The starting design is an antibody Fv against a DUF305 domain-containing protein from Pseudomonas sp., and it sits against the target's helices mainly through its heavy-chain loops. Structures and binding effects here are all computed, not measured.

Target: MTGHSMPAGGMNHGGDMKAMMKGMNDKMAGMTMTGNHDVDFAQMMRIHHQGAIDMAEMELKNGKDASMRKMAQEVIKAQKKEIATIDRFLAKNGVSTKGS

Starting Fv: VH: QVQLKESGPDLVQPSQTLSLTCTVSGFSVDYYNVHWVRQPPGKGLEWVGTLYVDDYIDYNSALKSRLSISRDTSKNQVFLKLSSLETEDTAMYYCTRMDATTASEIRLDYWGQGTSVTVSS VL: DIQMTQTTSSLSASLGDRVTFSCRASQDIKKRLNWYQQKPDGTVKLLIFYTSKLESGVPSRFSGSGSGTDYSLTIANLEQEDFATYFCQQYYNGLWTFGSGTKLEIK

The predicted pose of the binder on its target:
Amino acid sequence: MTGHSMPAGGMNHGGDMKAMMKGMNDKMAGMTMTGNHDVDFAQMMRIHHQGAIDMAEMELKNGKDASMRKMAQEVIKAQKKEIATIDRFLAKNGVSTKGS
Amino acid sequence: QVQLKESGPDLVQPSQTLSLTCTVSGFSVDYYNVHWVRQPPGKGLEWVGTLYVDDYIDYNSALKSRLSISRDTSKNQVFLKLSSLETEDTAMYYCTRMDATTASEIRLDYWGQGTSVTVSS
Amino acid sequence: DIQMTQTTSSLSASLGDRVTFSCRASQDIKKRLNWYQQKPDGTVKLLIFYTSKLESGVPSRFSGSGSGTDYSLTIANLEQEDFATYFCQQYYNGLWTFGSGTKLEIK
């Protein structure tokens, strides 16, 4: 269920939206659920947040509308703050993400 | 174009407070975590602390009681303060940018040139 | 705390040689290991992240490998600019620990 609403995260290959979405889907398919709800939430949310950042970066590269470009900047800032929280949680709980 | 540059005094006395500035360009300190790392003469690198973009700070436990890290987003700067200086605090001090494409792929991808600090009476 | 050991403090090699640097962690760090190059002027550059992934702009003669507690950096076909000090660094469990470094000197 999860992965349908977010593009692929973190990938630097091309600006193609389709490739970005495929990369995210591949990371979701390769993810192993631990059974710890907090860890599984953190891992899933990180993938979705990185996807949002990648989408926003594509808007900043290609987009021309001032209001959409400003929204993209705000998305990047907010999502990176949450990723910092997520990454500290995952580091303390000793769980690796398969999205490497 | 990503650049970090450390600045501050090169000579300070024991018991004083060291104040260093990391000025960055080519990225925003709102978007990337920044680390301080130091290297005593003839020795290896030592992590000092990390300022995260959500303003959480992680400190090297050996330095934590004397250490403060902060930022000024409007100037794109990160600051290091180390109080109650000892001669063992003599080192090259670096600021460096953290990048994390996934939770497992975390690295310090850009480094400043370093600034030399000598703590001597 | 996780200790990182680079037992060899210096290596000597000639241009064109293949050299391997070793790094050992005091516990399994689950491949959370990076390699950095420090030039004699003190400048530091990331080479390898997550054990074996090459940073953009780093020549393919650099490679990394390892798992568990034992990790390696290999430089094939040494060039003049490769004579420097090499540090490993772990980031498992939210802590940042560097090895003591191995200096590569021209023979």

HC and LC denote the antibody's heavy and light chains, and numbering runs sequentially along each chain. In CDR-H1, HC D30 forms a salt bridge with target K77, and HC Y31 lies against target I76, K77 and K80. In CDR-H2, HC Y52, V53, D54 and Y56 cover the target from K80 to R88. In CDR-H3, the backbone of HC A100 and T101 hydrogen-bonds to target R46. This design is the first baseline.

## Step 1

Following HC A100G, T101F and T102A with LC R32F, the complex shows severely impaired predicted binding. HC A100 and T101 hold target R46 in the baseline, while the other two positions only graze the target. The variant cannot be placed reliably, so the responsible substitution is unclear.

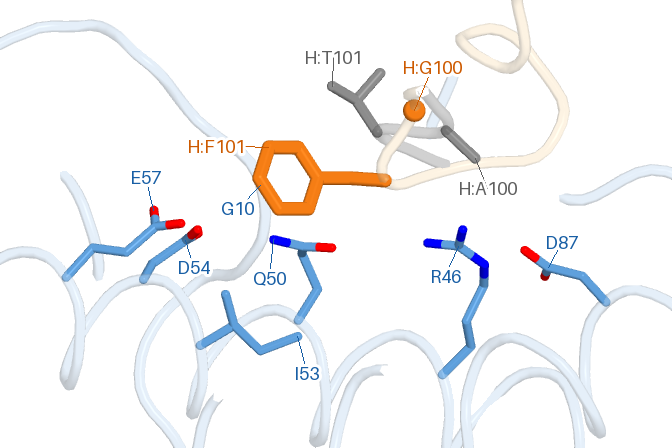
HC T101F and A100G overlaid on the baseline pose near target R46, Q50 and D54, with old side chains gray, new ones orange and target residues blue. Only one of the repeated predictions is pictured each time, with dashes for its possible hydrogen bonds; some don't hold up in repeat predictions, and the text doesn't count them.

## Step 2

Under HC Y52N and A103P, predicted affinity goes down sharply, leaving no dependable pose. Asparagine removes the ring that rests on target A84 and R88, and proline restricts CDR-H3 where it skims target R46, D87 and L90. Either could be costly.

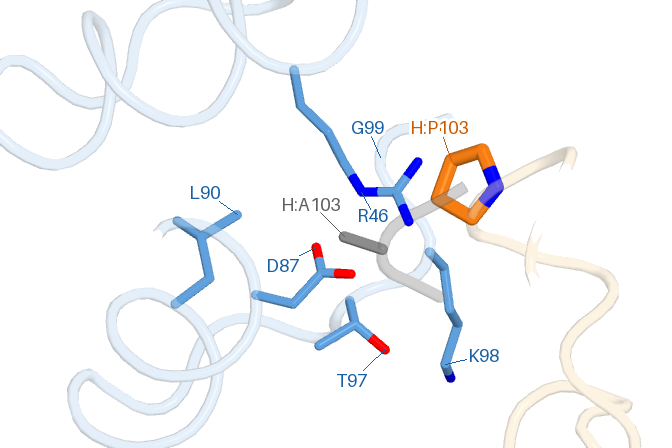
HC A103P near target R46, D87 and L90.

## Step 3

HC S28D with T101Y strengthens predicted binding. The pose shifts, and HC Y101 keeps the backbone bond to target R46 while reaching target H4, Q50 and D54, with a hydrogen bond to the last. Tyrosine's long reach and polar tip probably explain the gain, since HC position 28 has no consistent contact before or after. Both substitutions enter the baseline.

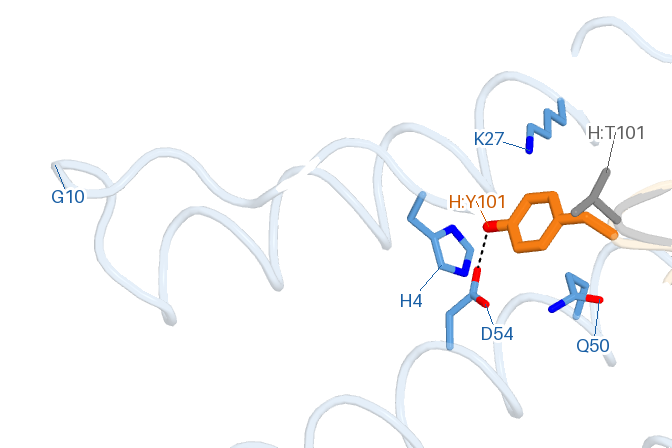
HC T101Y with target H4, Q50 and D54.

## Step 4

For HC Y110D with LC R32I, the prediction is strongly affinity-reducing, and no convincing complex emerges. Removing the positive charge of LC R32 near target K98 looks helpful on paper. HC Y110 has no lasting target contact, so aspartate there may disturb the antibody itself, but the contacts don't settle it.

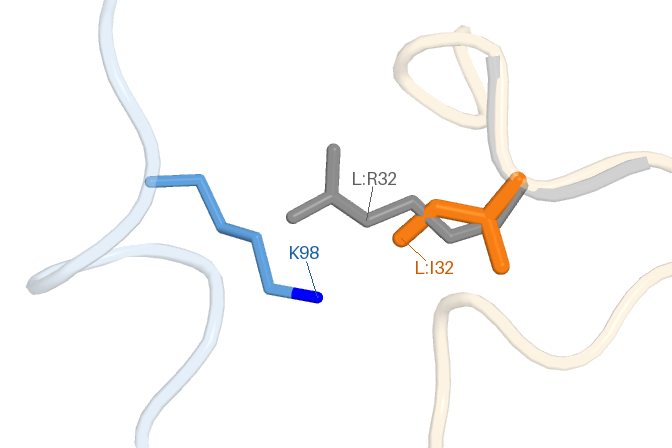
LC R32I overlaid on the baseline pose beside target K98.

## Step 5

Owing to HC Y32D, Y52R, D54N and T102I, the modelled complex weakens greatly and loses its defined pose. HC Y32 and T102 are marginal contacts. The likelier trouble is at target R88, where HC D54N removes a salt-bridge partner and HC Y52R brings in a like charge.

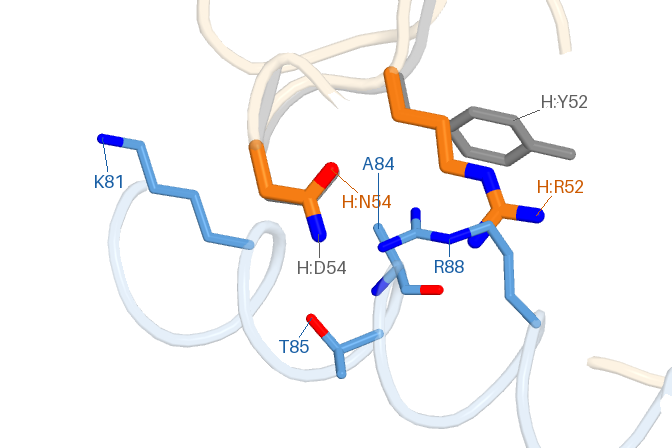
HC D54N and Y52R overlaid on the baseline pose near target K81, T85 and R88.

## Step 6

Following LC S56Y and Y92L, the complex shows essentially unchanged predicted binding. LC position 56 stays clear of the target, and leucine at LC 92 brushes target V95 just as tyrosine does. Neither is kept.

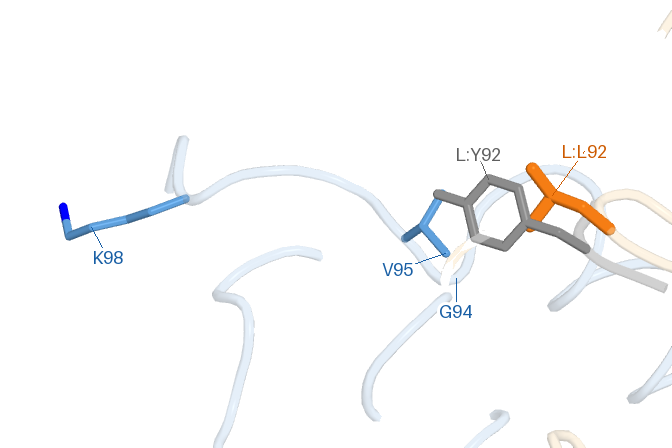
LC Y92L near target G94, V95 and K98.

## Step 7

Under HC D30G, Y31Q and N33W with LC N93D, predicted affinity drops steeply, and the placement becomes uncertain. The set removes the HC D30 salt bridge to target K77 and the HC Y31 ring lying along target I76, K77 and K80. Tryptophan may also crowd the space by target A84, whereas LC N93 is only at the fringe of target A91.

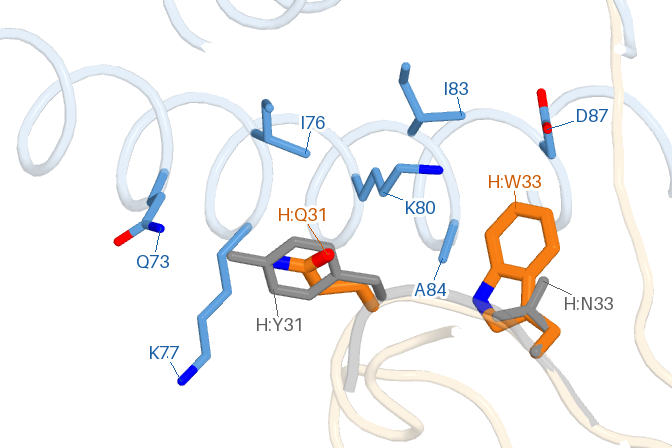
HC Y31Q and N33W overlaid on the baseline pose near target I76, K77, K80 and A84.

## Step 8

HC D54Y with D99E greatly weakens predicted binding, with no trustworthy pose left. HC D54 touches target K81, hydrogen-bonds to T85 and pairs with R88, a charge pairing that tyrosine cannot supply. That is the likelier cause, though HC D99 could matter for loop shape without contacting the target.

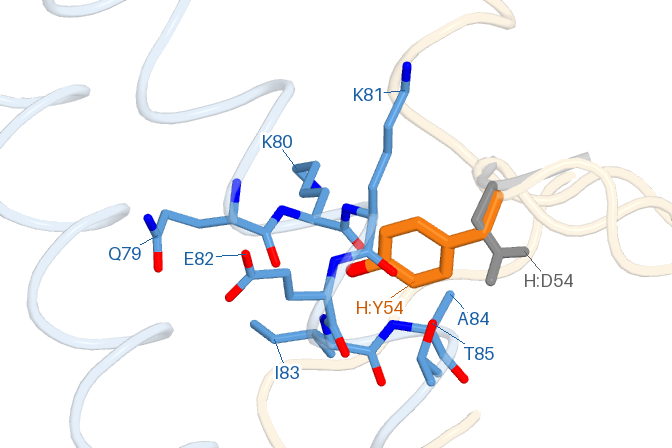
HC D54Y overlaid on the baseline pose near target K81, A84 and T85.

## Step 9

HC Y32V with LC Y92T is predicted to be affinity-reducing. HC position 32 still grazes target K80, while threonine at LC 92 loses the light touch on target V95. Such small contact changes explain little, though the rings may also support their own loops.

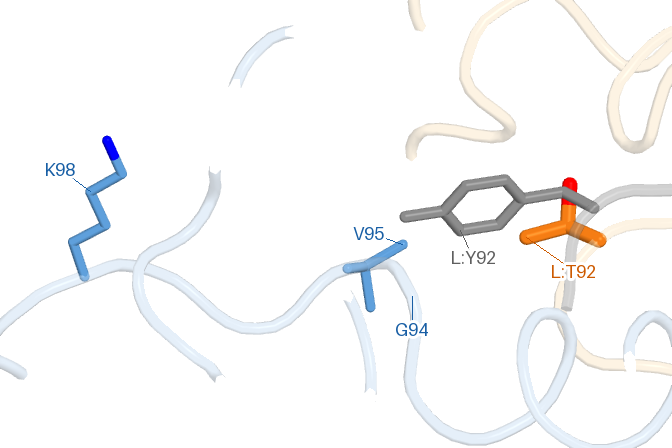
LC Y92T near target G94, V95 and K98.

## Step 10

Owing to HC D54E, Y101R and T102Q with LC R32T, the modelled complex weakens drastically and has no clear arrangement. Arginine replaces the ring beside target Q50 and adds positive charge near target R46. Glutamate keeps the charge at HC 54 but may be too long for its fit with target T85 and R88. The four effects cannot be separated.

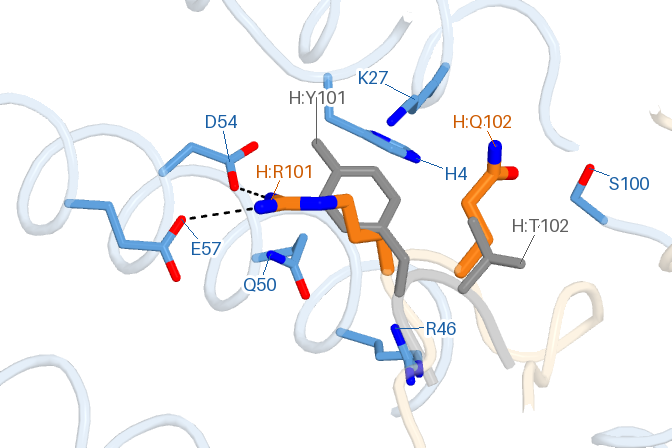
HC Y101R and T102Q near target R46, Q50 and D54.

## Step 11

Following HC A100G and A103Y with LC K30S and Y50H, the complex shows improved predicted binding. Where alanine only skims the surface, HC Y103 lies against target D87, L90 and V95 and hydrogen-bonds to the backbone of A91. HC G100 keeps the backbone bond to target R46. LC S30 hydrogen-bonds to target S96, replacing a lysine close to target K98, while LC position 50 stays out of contact.

The pose shifts, bringing HC Y101 against target M24, K27 and I47. HC D30 loses target K77, and HC D54 loses its bond to target T85. The broader CDR-H3 footprint probably outweighs those losses, though no single substitution can take the credit. All four join the baseline.

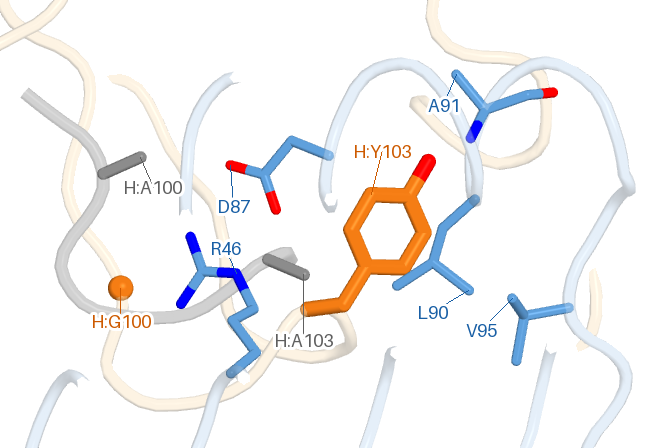
HC A103Y and A100G with target R46, D87, L90, A91 and V95.

## Step 12

Under LC R32Y and Y92F, predicted affinity goes up. LC Y32 gives up arginine's hydrogen bond to the backbone of target V95 but still leans on that residue, and LC F92 retains the contacts with target G94 and V95. No new contact explains the gain, although uncharged rings plausibly suit a valine flanked by a nearby lysine. Both are carried forward.

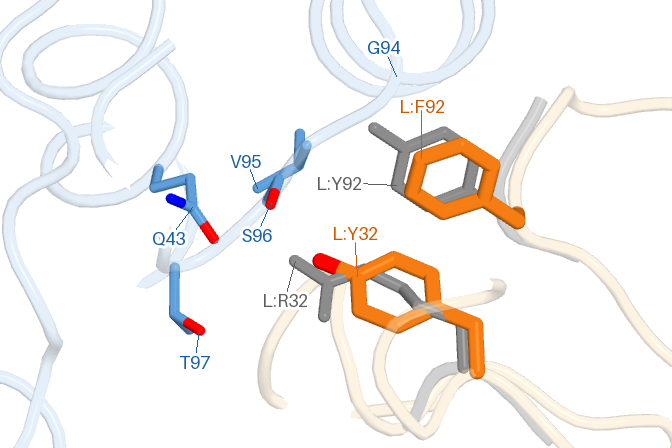
LC Y92F and R32Y beside target G94, V95 and S96.

## Step 13

HC Y52L, Y56L and Y101P with LC F92Y weaken predicted binding by a wide margin. HC L52 loses target A84, and HC L56 hardly reaches target R88. HC P101 keeps only target K27, losing M24, I47, Q50 and the backbone bond to R46. LC Y92 adds a hydrogen bond to the backbone of target G94, but HC Y103 and LC Y32 both come off target V95. Shrinking three contact rings at once is the likely cost.

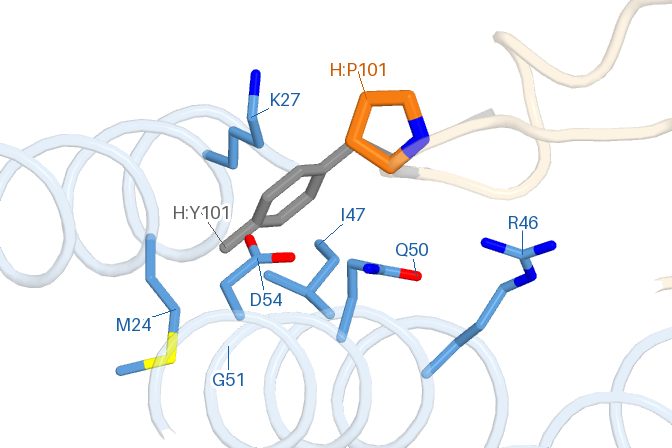
HC Y101P with target M24, K27, R46, I47 and Q50.

## Step 14

For HC Y52L, Y56K and G100I with LC Y32I, the prediction is heavily affinity-reducing, without a reliable pose. The rings on target R88 and V95 at these positions are gone, and lysine may repel R88. A branched side chain at HC 100 could also hinder the backbone's approach to target R46.

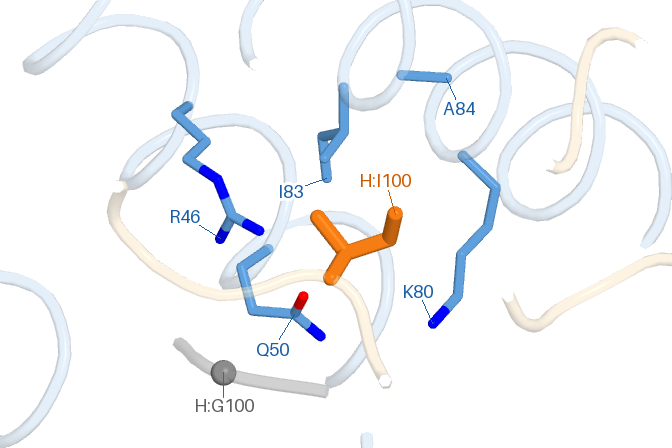
HC G100I overlaid on the baseline pose near target R46, Q50 and I83.

## Step 15

Owing to HC G100Y and Y101K, the modelled complex weakens substantially. Both find partners: HC Y100 meets target R46 and hydrogen-bonds to D87, and HC K101 forms a salt bridge with target D54. The shifted pose also restores contacts with target Q73, K77 and T85.

However, HC 100 loses its backbone bond to target R46, HC 101 leaves target M24, K27 and I47, HC T102 leaves K27 and I47, and HC Y31 no longer rests on target K80. The added polar bonds apparently cannot repay that lost packing.

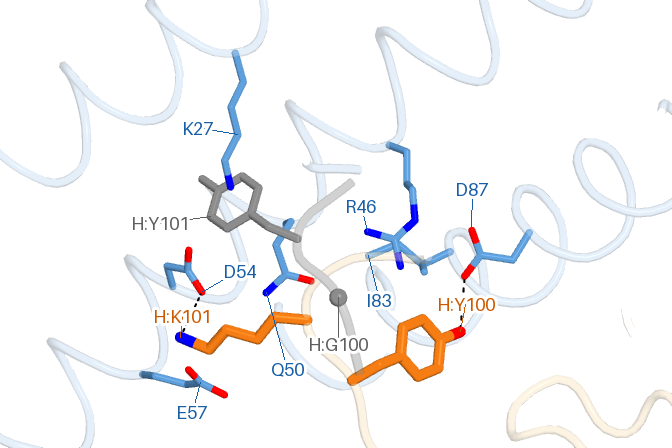
HC Y101K and G100Y with target R46, Q50, D54 and D87.

## Step 16

Following HC Y52D, R97E, G100Y and T102P, the complex shows badly impaired predicted binding and no settled pose. The set removes the ring on target A84 and R88, adds bulk beside target R46, and puts proline where HC T102 meets target K27 and I47. Reversing the charge at HC 97, away from the target, might also unsettle CDR-H3.

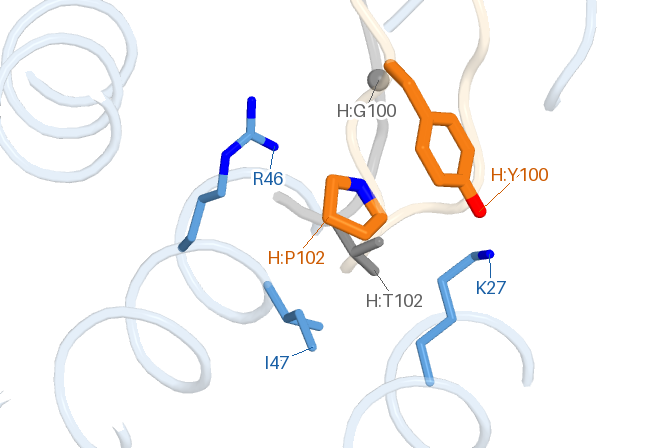
HC T102P and G100Y overlaid on the baseline pose near target K27, R46 and I47.

## Step 17

Under HC Y52V and LC S56R, predicted affinity goes down. Valine scarcely reaches target A84 and R88, where tyrosine fits snugly. LC position 56 remains out of contact, so the missing ring is the more probable cause.

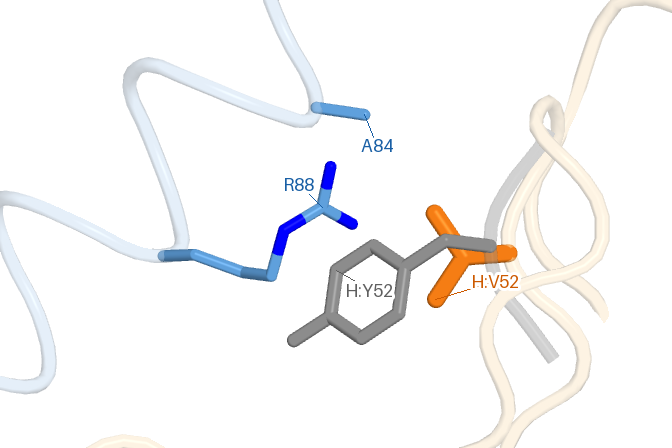
HC Y52V with target A84 and R88.

## Step 18

HC Y31P and R97H with LC Y32K and G94P weaken predicted binding severely, and the antibody cannot be placed with confidence. Proline at HC 31 removes the ring along target I76, K77 and K80, and lysine at LC 32 returns positive charge beside target V95. HC R97 and LC G94 have little or no target contact, so their substitutions may act through loop shape.

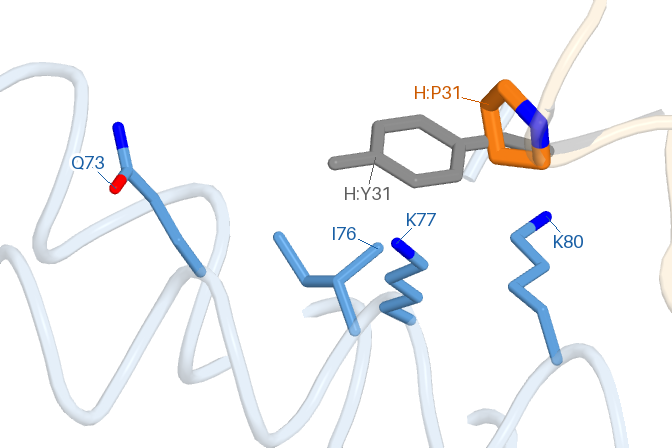
HC Y31P overlaid on the baseline pose near target I76, K77 and K80.

## What the target wants

The best design is the baseline from step 12, predicted to bind far better than the start and with a confidently modelled interface. It carries HC S28D, A100G, T101Y and A103Y, plus LC K30S, R32Y, Y50H and Y92F.

Final Fv: VH: QVQLKESGPDLVQPSQTLSLTCTVSGFDVDYYNVHWVRQPPGKGLEWVGTLYVDDYIDYNSALKSRLSISRDTSKNQVFLKLSSLETEDTAMYYCTRMDGYTYSEIRLDYWGQGTSVTVSS VL: DIQMTQTTSSLSASLGDRVTFSCRASQDISKYLNWYQQKPDGTVKLLIFHTSKLESGVPSRFSGSGSGTDYSLTIANLEQEDFATYFCQQYFNGLWTFGSGTKLEIK

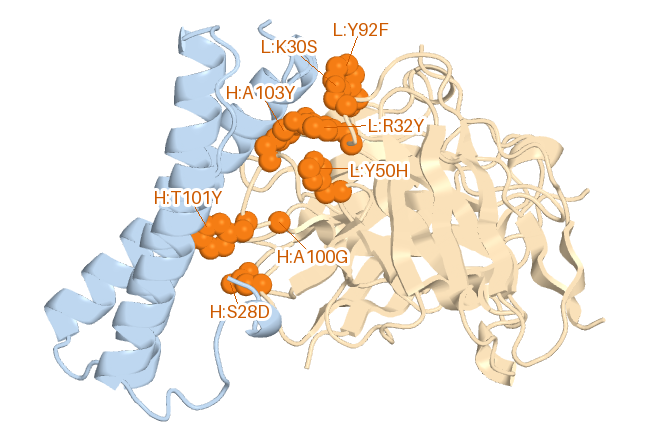
The final complex, with the target pale blue, the binder pale orange and side chains that differ from the start as orange spheres.

The predictions favor aromatic rings spread over the target's helices and adjoining loop. In CDR-H3, HC Y101 covers target M24, K27, I47 and Q50, helped by HC T102, while HC Y103 covers target D87, L90 and V95. A small residue at HC 100 suits the backbone bond to target R46. HC Y31 lies along target I76, K77 and K80, HC V53 meets K80 and K81, and HC Y52 and Y56 rest on R88. LC Y32 and F92 close around target V95.

Acidic side chains complete the modelled interface, with HC D54 paired to target R88, HC E105 to target K27 and LC D28 to target K98. The predictions disfavor replacing HC Y52, D54 or Y101, adding bulk at HC 100, putting proline in the contact loops, and trading broad packing for a salt bridge. Because every step combines substitutions, these preferences are inferred from patterns across the variants.